Target: acylphosphatase from Anaerotruncus.

Target sequence: MQKIRWYVLVSGRVQDVGFRFFSRCLALLGGLTGWVRNRPDGRVELEIQGPQDRVNTFLRRMKKGTRRVQVETVETEPRETLPNEKHFIVRYDDI

Starting nanobody (VHH), numbered sequentially along the chain: QVQLQESGGGSVQAGGSLTLSCAASGYTFSKYSMGWFRQAPGKENEGVAAIYPDGSLTTYADSVKGRFTISRDNAKDTVYLRMNSLKPEDTAIYYCASDRIYSLNPSLYDYWGQGTQVTVSS

Predicted complex (target, then binder):
């Protein structure tokens, strides 16, 4: 079993430019689970879980961005996997 | 053209120390994170240490915490890995890598050096 999970913190032109939708689309394509939300400081944070090769593909594509989404930095930290996680969820701003 | 060149590898006895260097050229070094990675024979490439573009944050693999120190000198476009208390399991080819990524995940780095061998005998 080679599921992995990463906490990811993204900076750049990443809020209000479709990043969270872009991330959800990438997660669905890879069959990945987790969540994404905006931070008050202008960054976006997410957790992503699934098979190692598919999580790595997600991260590489996310780093490339889109015409409107311009990723400048990506920080990752490993996390323990969650059993029974079934979806990739867009979360709204909470502090 | 981005170039990364490692140096400082060699053979040491267990308990010894080495310092690796990685000279960078062909880009604005101070805007990129740097990482050290290693690959032992028959094993996958693994993250060892990473450092933020300005040097303000560092992270280490659990297997090297307390023994290895990553640092950088943005005036010399060079990143370092000081390795203390070396063990035979640290034997590997060590690579430096560069990207906008601050991560121990080697698959996320676009720019790589050629590697330098570190051999630790018991």
């Amino acid at each position: 079993m080679q599921k992995i999970r990463w906490y990811v913190l993204v900076s750049g032109r990443v809020q209000d430019v479709g990043f969270r939708f872009f991330s959800r689309c990438l997660a669905l394509l890879g069959g990945l689970t987790g969540w994404v939300r905006n931070r008050p400081d202008g960054r976006v944070e997410l957790e992503i879980q699934g098979p190692q090769d598919r999580v790595n593909t997600f991260l590489r594509r996310m780093k490339k961005g889109t015409r409107r989404v311009q990723v400048e930095t990506v920080e990752t930290e490993p996390r323990e996997t969650l059993p029974n996680e079934k979806h990739f969820i867009v979360r709204y701003d909470d502090i | 053209q981005v170039q990364l060149q490692e140096s400082g590898g060699g053979s040491v006895q267990a308990g010894g120390s080495l310092t690796l260097s990685c000279a960078a050229s062909g880009y604005t070094f101070s805007k990129y994170s740097m990482g050290w990675f290693r690959q032992a024979p028959g094993k996958e490439n693994e993250g060892v240490a990473a450092i933020y573009p300005d040097g303000s944050l560092t992270t280490y693999a659990d297997s090297v915490k307390g023994r290895f120190t990553i640092s950088r000198d943005n005036a010399k476009d060079t990143v370092y890995l000081r390795m203390n208390s070396l063990k035979p399991e640290d034997t590997a080819i060590y690579y430096c890598a560069s990207d906008r990524i601050y991560s121990l995940n080697p698959s996320l780095y676009d720019y790589w050096g050629q590697g330098t061998q570190v051999t630790v005998s018991s």

Every complex was modeled, and every binding outcome is a prediction from those models rather than a measurement.

In the first step, the binder's S107→G variant was predicted to bind about as strongly as the starting design, which served as the baseline. S107, in CDR3, had rested against target N56 and hydrogen-bonded to it. Glycine gave that up, but its backbone bonded to target R60, and binder R100 gained a backbone hydrogen bond with target V74. These changes may have offset one another. The baseline kept serine.

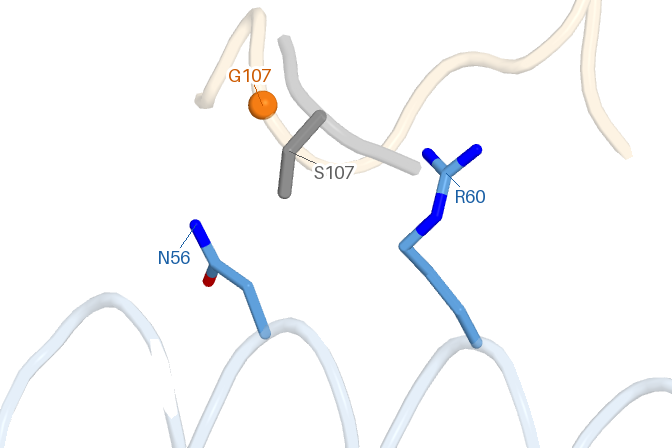
S107→G beside target N56 and R60, with the old side chain gray, the new one orange and target residues blue. Here and below, any dashes link polar atoms that lie close in one sampled model; the text goes by what most predictions agree on, which may be fewer bonds.

Taken alone, S103→R in CDR3 was expected to bind less tightly than the baseline. Serine had lain against target T76 and hydrogen-bonded to it, whereas the arginine variant could not be placed reliably. Its long, charged side chain may not have fitted so close to the target strand. S103 stayed.

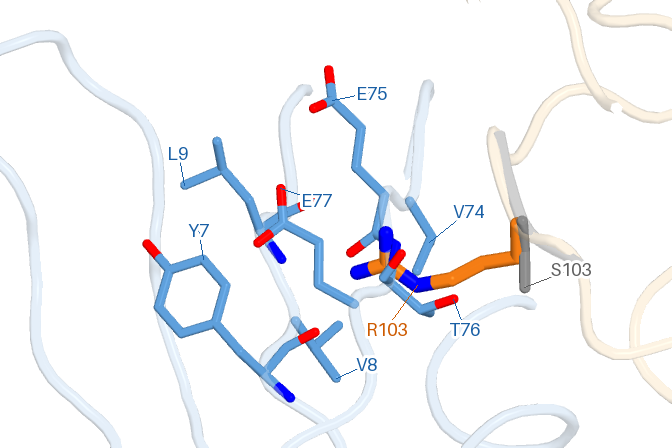
S103→R laid onto the earlier design's pose, with target Y7, V8, L9 and V74 to E77.

What D99→N produced was weaker predicted binding. D99, in CDR3, had formed a salt bridge with K63 on the target helix, and the variant's position on the target was uncertain. Asparagine is nearly the same size as aspartate but neutral, which suggested that the charge mattered. D99 was retained.

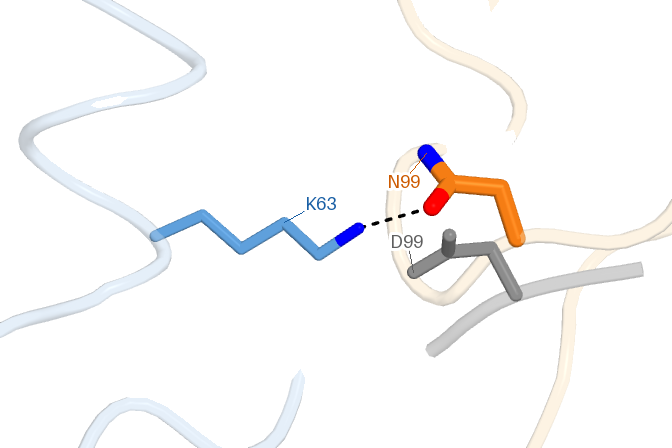
D99→N beside target K63.

The computed effect of D110→W on binding, judged against the baseline, was a reduction. This CDR3 aspartate had also paired with target K63, and tryptophan yielded no dependable complex. Lost charge, added bulk or both could have been responsible. The substitution was dropped.

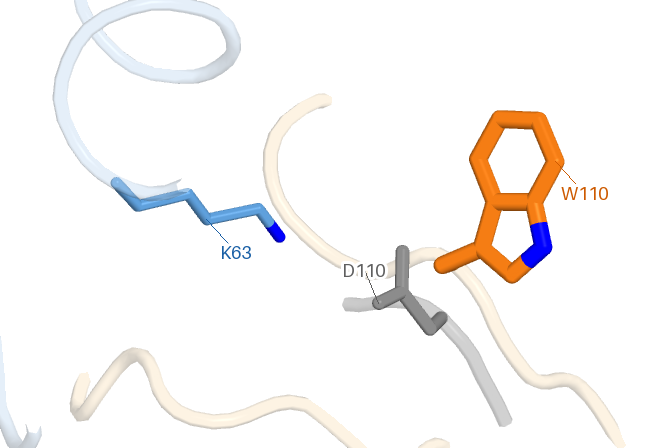
D110→W beside target K63.

When introduced into CDR3, I101→L impaired predicted binding. Isoleucine had nestled against target K63 and V74, between helix and strand, while the leucine variant had no well-defined placement. The two residues are equally large and both nonpolar, so the position of the branch probably affected the fit. I101 remained.

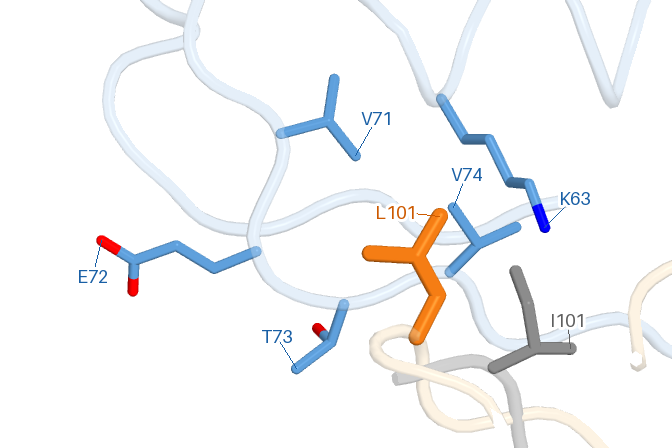
I101→L with target K63 and V71 to V74.

The N105→K variant was assessed next, and in the model it bound less strongly than the baseline. N105, in CDR3, had touched target W6 and hydrogen-bonded to target N56. No trustworthy arrangement emerged for lysine, which may have been too long to reproduce a short polar contact. Asparagine was kept.

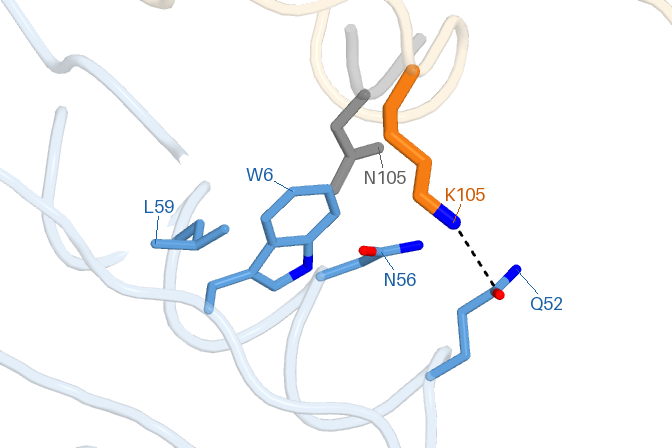
N105→K with target W6, Q52, N56 and L59.

On its own, Y52→F in CDR2 was expected to bind more tightly than the baseline. Tyrosine had leaned on target E75 and hydrogen-bonded to it. Phenylalanine lost that bond but lay against both T73 and E75 of the target. Elsewhere, binder S103 lost its bond to target T76, and binder N105 its contact with target W6. The ring's fit on the strand apparently counted for more than these losses. Y52→F entered the baseline.

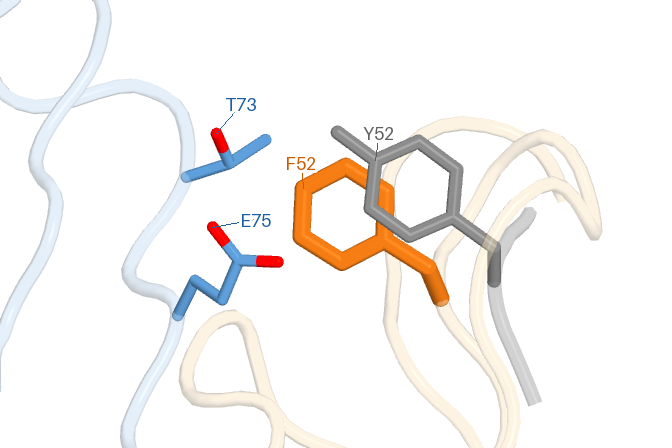
Y52→F beside target T73 and E75.

What F52→S produced was weaker modeled binding. The ring that had covered target T73 and E75 was gone, and the variant could not be positioned with confidence. Together with the previous step, this suggested that the site favored a broad nonpolar surface over a hydroxyl. F52 stayed.

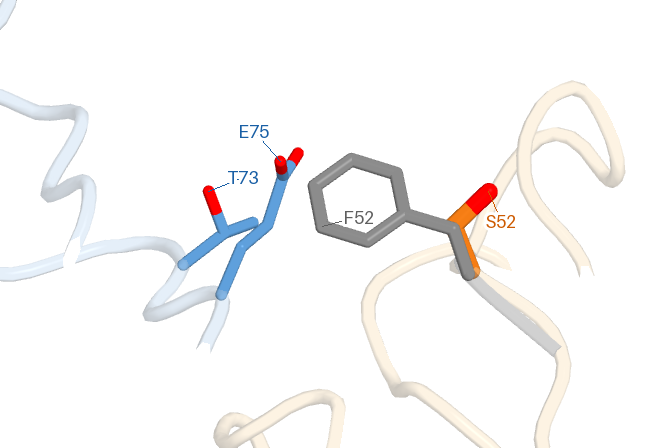
F52→S beside target T73 and E75.

Judged against the baseline, the predicted effect of R100→W was a large reduction in binding. R100, in CDR3, had made a main-chain hydrogen bond with the backbone of target V74, and the tryptophan complex was unreliable. Tryptophan could in principle make the same bond, so that contact did not explain the loss. The rigid ring may have disturbed the loop. R100 was retained.

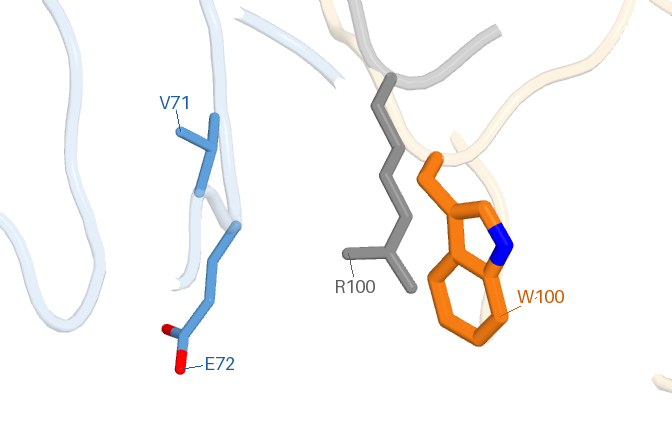
R100→W beside target V71 and E72.

When introduced into this binder, S107→I greatly improved predicted binding. Serine had offered a hydrogen bond to target N56, whereas isoleucine spread across N56, L59 and R60 of the target helix. Binder I101 also gained contacts with target V71 and E72, and binder Y102 gained a backbone hydrogen bond with target E72. Filling the space beside L59 plausibly buried nonpolar surface and helped seat CDR3 along the strand. I107 joined F52 in the baseline.

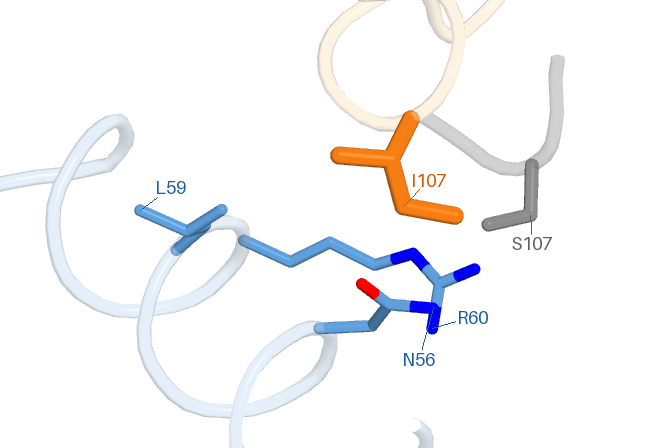
S107→I with target N56, L59 and R60.

The D99→Y variant was computed to bind far less strongly than the baseline. The carboxylate that had paired with target K63 was removed, and no credible placement was found. Both a small and a large neutral replacement had now fared worse, strengthening the inference that this position needed its negative charge. D99 remained.

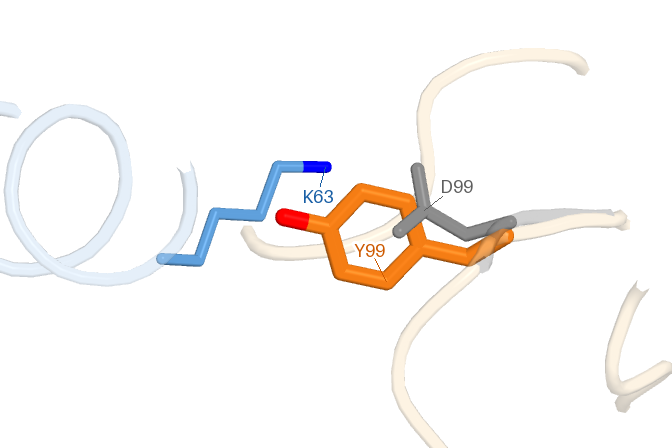
D99→Y laid onto the earlier design's pose, beside target K63.

Taken alone, L57→R in CDR2 was predicted to bind more tightly than the baseline. Leucine had made no consistent contact with the target, and arginine only grazed target T73 and E75. Attraction to the glutamate, or a more polar residue at an exposed site, may have helped, but such faint contacts did not establish a cause. R57 was carried forward with F52 and I107.

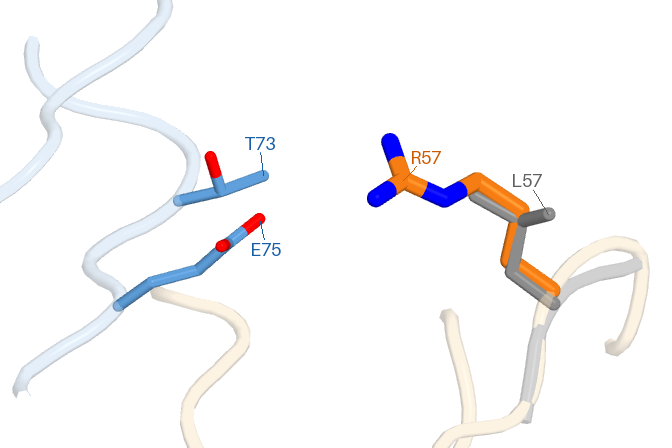
L57→R near target T73 and E75.

What I107→L produced was much weaker predicted binding. Leucine still met target N56 and R60 but no longer reached target L59, which isoleucine had contacted. Hydrophobicity alone therefore seemed insufficient, and branching next to the backbone may have directed isoleucine toward L59. I107 was kept.

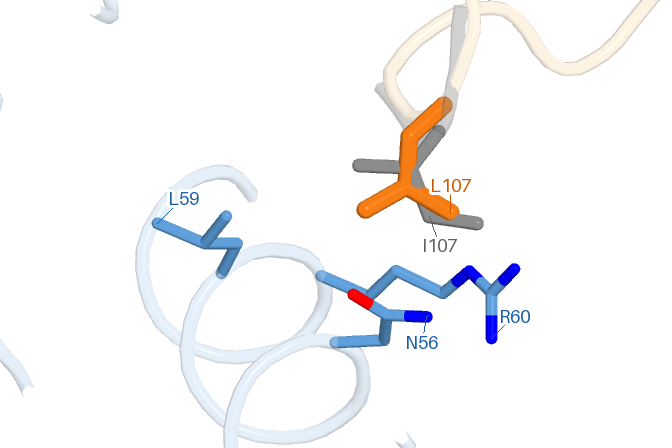
I107→L with target N56, L59 and R60.

The modeled effect of the reversion I107→S was a large reduction in binding. Serine touched and hydrogen-bonded to target N56, and its backbone bonded to target R60, but the L59 contact disappeared. Binder Y102 gained contact with target E75 while losing its backbone bond to target E72. Binder N105 lost a bond to target T76, and binder L108 stopped resting on target K63. Polar bonds here apparently could not replace isoleucine's fit or its support of the surrounding loop. The baseline was unchanged.

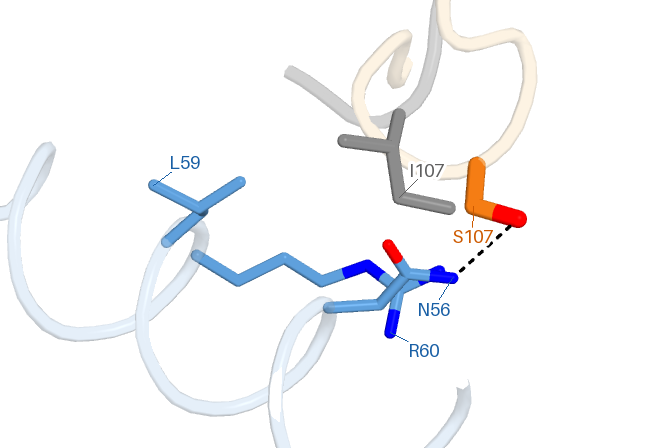
I107→S with target N56, L59 and R60.

Once introduced, N105→D severely impaired predicted binding. In this baseline, N105 had both lain against target T76 and hydrogen-bonded to it. Aspartate kept the bond but lost the close packing. That modest change hardly accounted for so large an effect, and the cost of partly burying a charge may have contributed. N105 stayed.

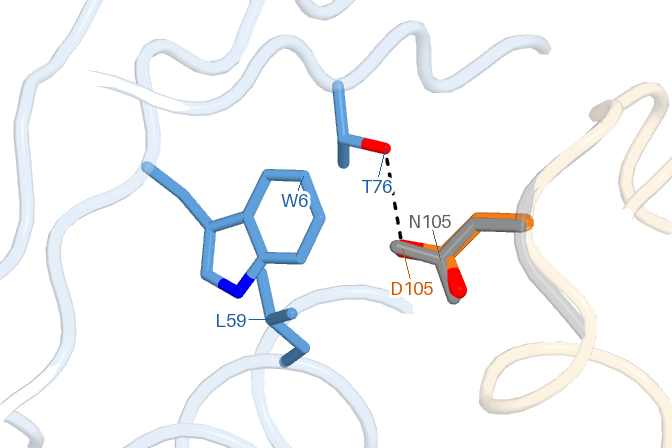
N105→D with target W6, L59 and T76.

The L108→E variant was predicted to bind far less strongly than the baseline. This CDR3 leucine had sat among target L59, K63 and V74, with its backbone hydrogen-bonded to K63. Glutamate left the complex poorly defined. A carboxylate was probably ill suited to that largely nonpolar pocket, despite the nearby lysine. L108 was retained.

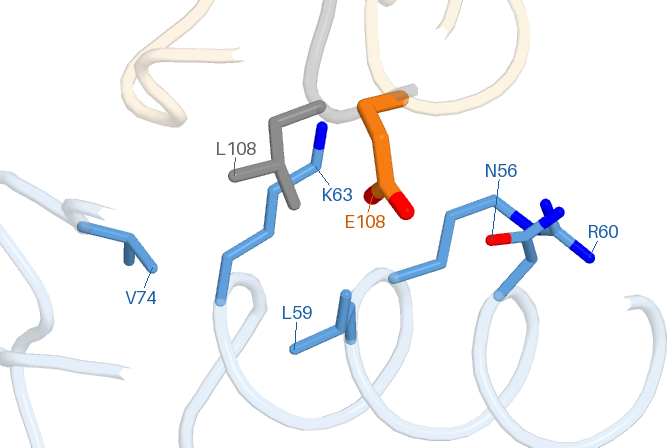
L108→E with target N56, L59, R60, K63 and V74.

The best design overall was Y52→F + L57→R + S107→I. It was predicted to bind far better than the starting nanobody, and its interface was modeled with confidence.

Final sequence: QVQLQESGGGSVQAGGSLTLSCAASGYTFSKYSMGWFRQAPGKENEGVAAIFPDGSRTTYADSVKGRFTISRDNAKDTVYLRMNSLKPEDTAIYYCASDRIYSLNPILYDYWGQGTQVTVSS

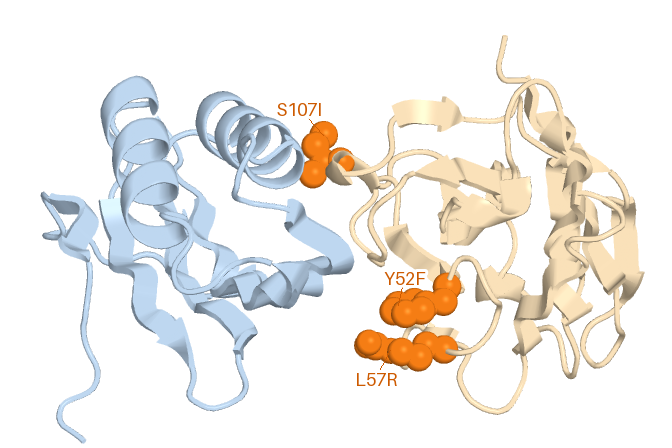
The whole final complex, with the target pale blue, the binder pale orange and the side chains that differ from the start as orange spheres.

The predictions favored a binder whose CDR3 engaged both the target strand from V71 to T76 and the neighboring helix. Along the strand, binder Y102 paired backbone to backbone with target E72 and V74, and binder I101 covered target V71 and E72. The binder's small, neutral S103 and N105 hydrogen-bonded to the target's V74 backbone and T76, respectively. At the helix, the models preferred nonpolar binder residues against target L59, specifically isoleucine at 107 and leucine at 108. They also preferred aspartates at binder 99 and 110, both paired with target K63 and the latter with target K64 too. In CDR2, they favored phenylalanine at 52, against target T73, and arginine at 57 on the rim.

In the binder, the predictions argued against neutralizing either aspartate, putting a charge at 103, 105 or 108, placing tryptophan at 100, or shrinking 52 or 107 to serine. Even exchanging isoleucine for leucine at 101 or 107 weakened modeled binding, so side-chain shape appeared to matter as well as hydrophobicity.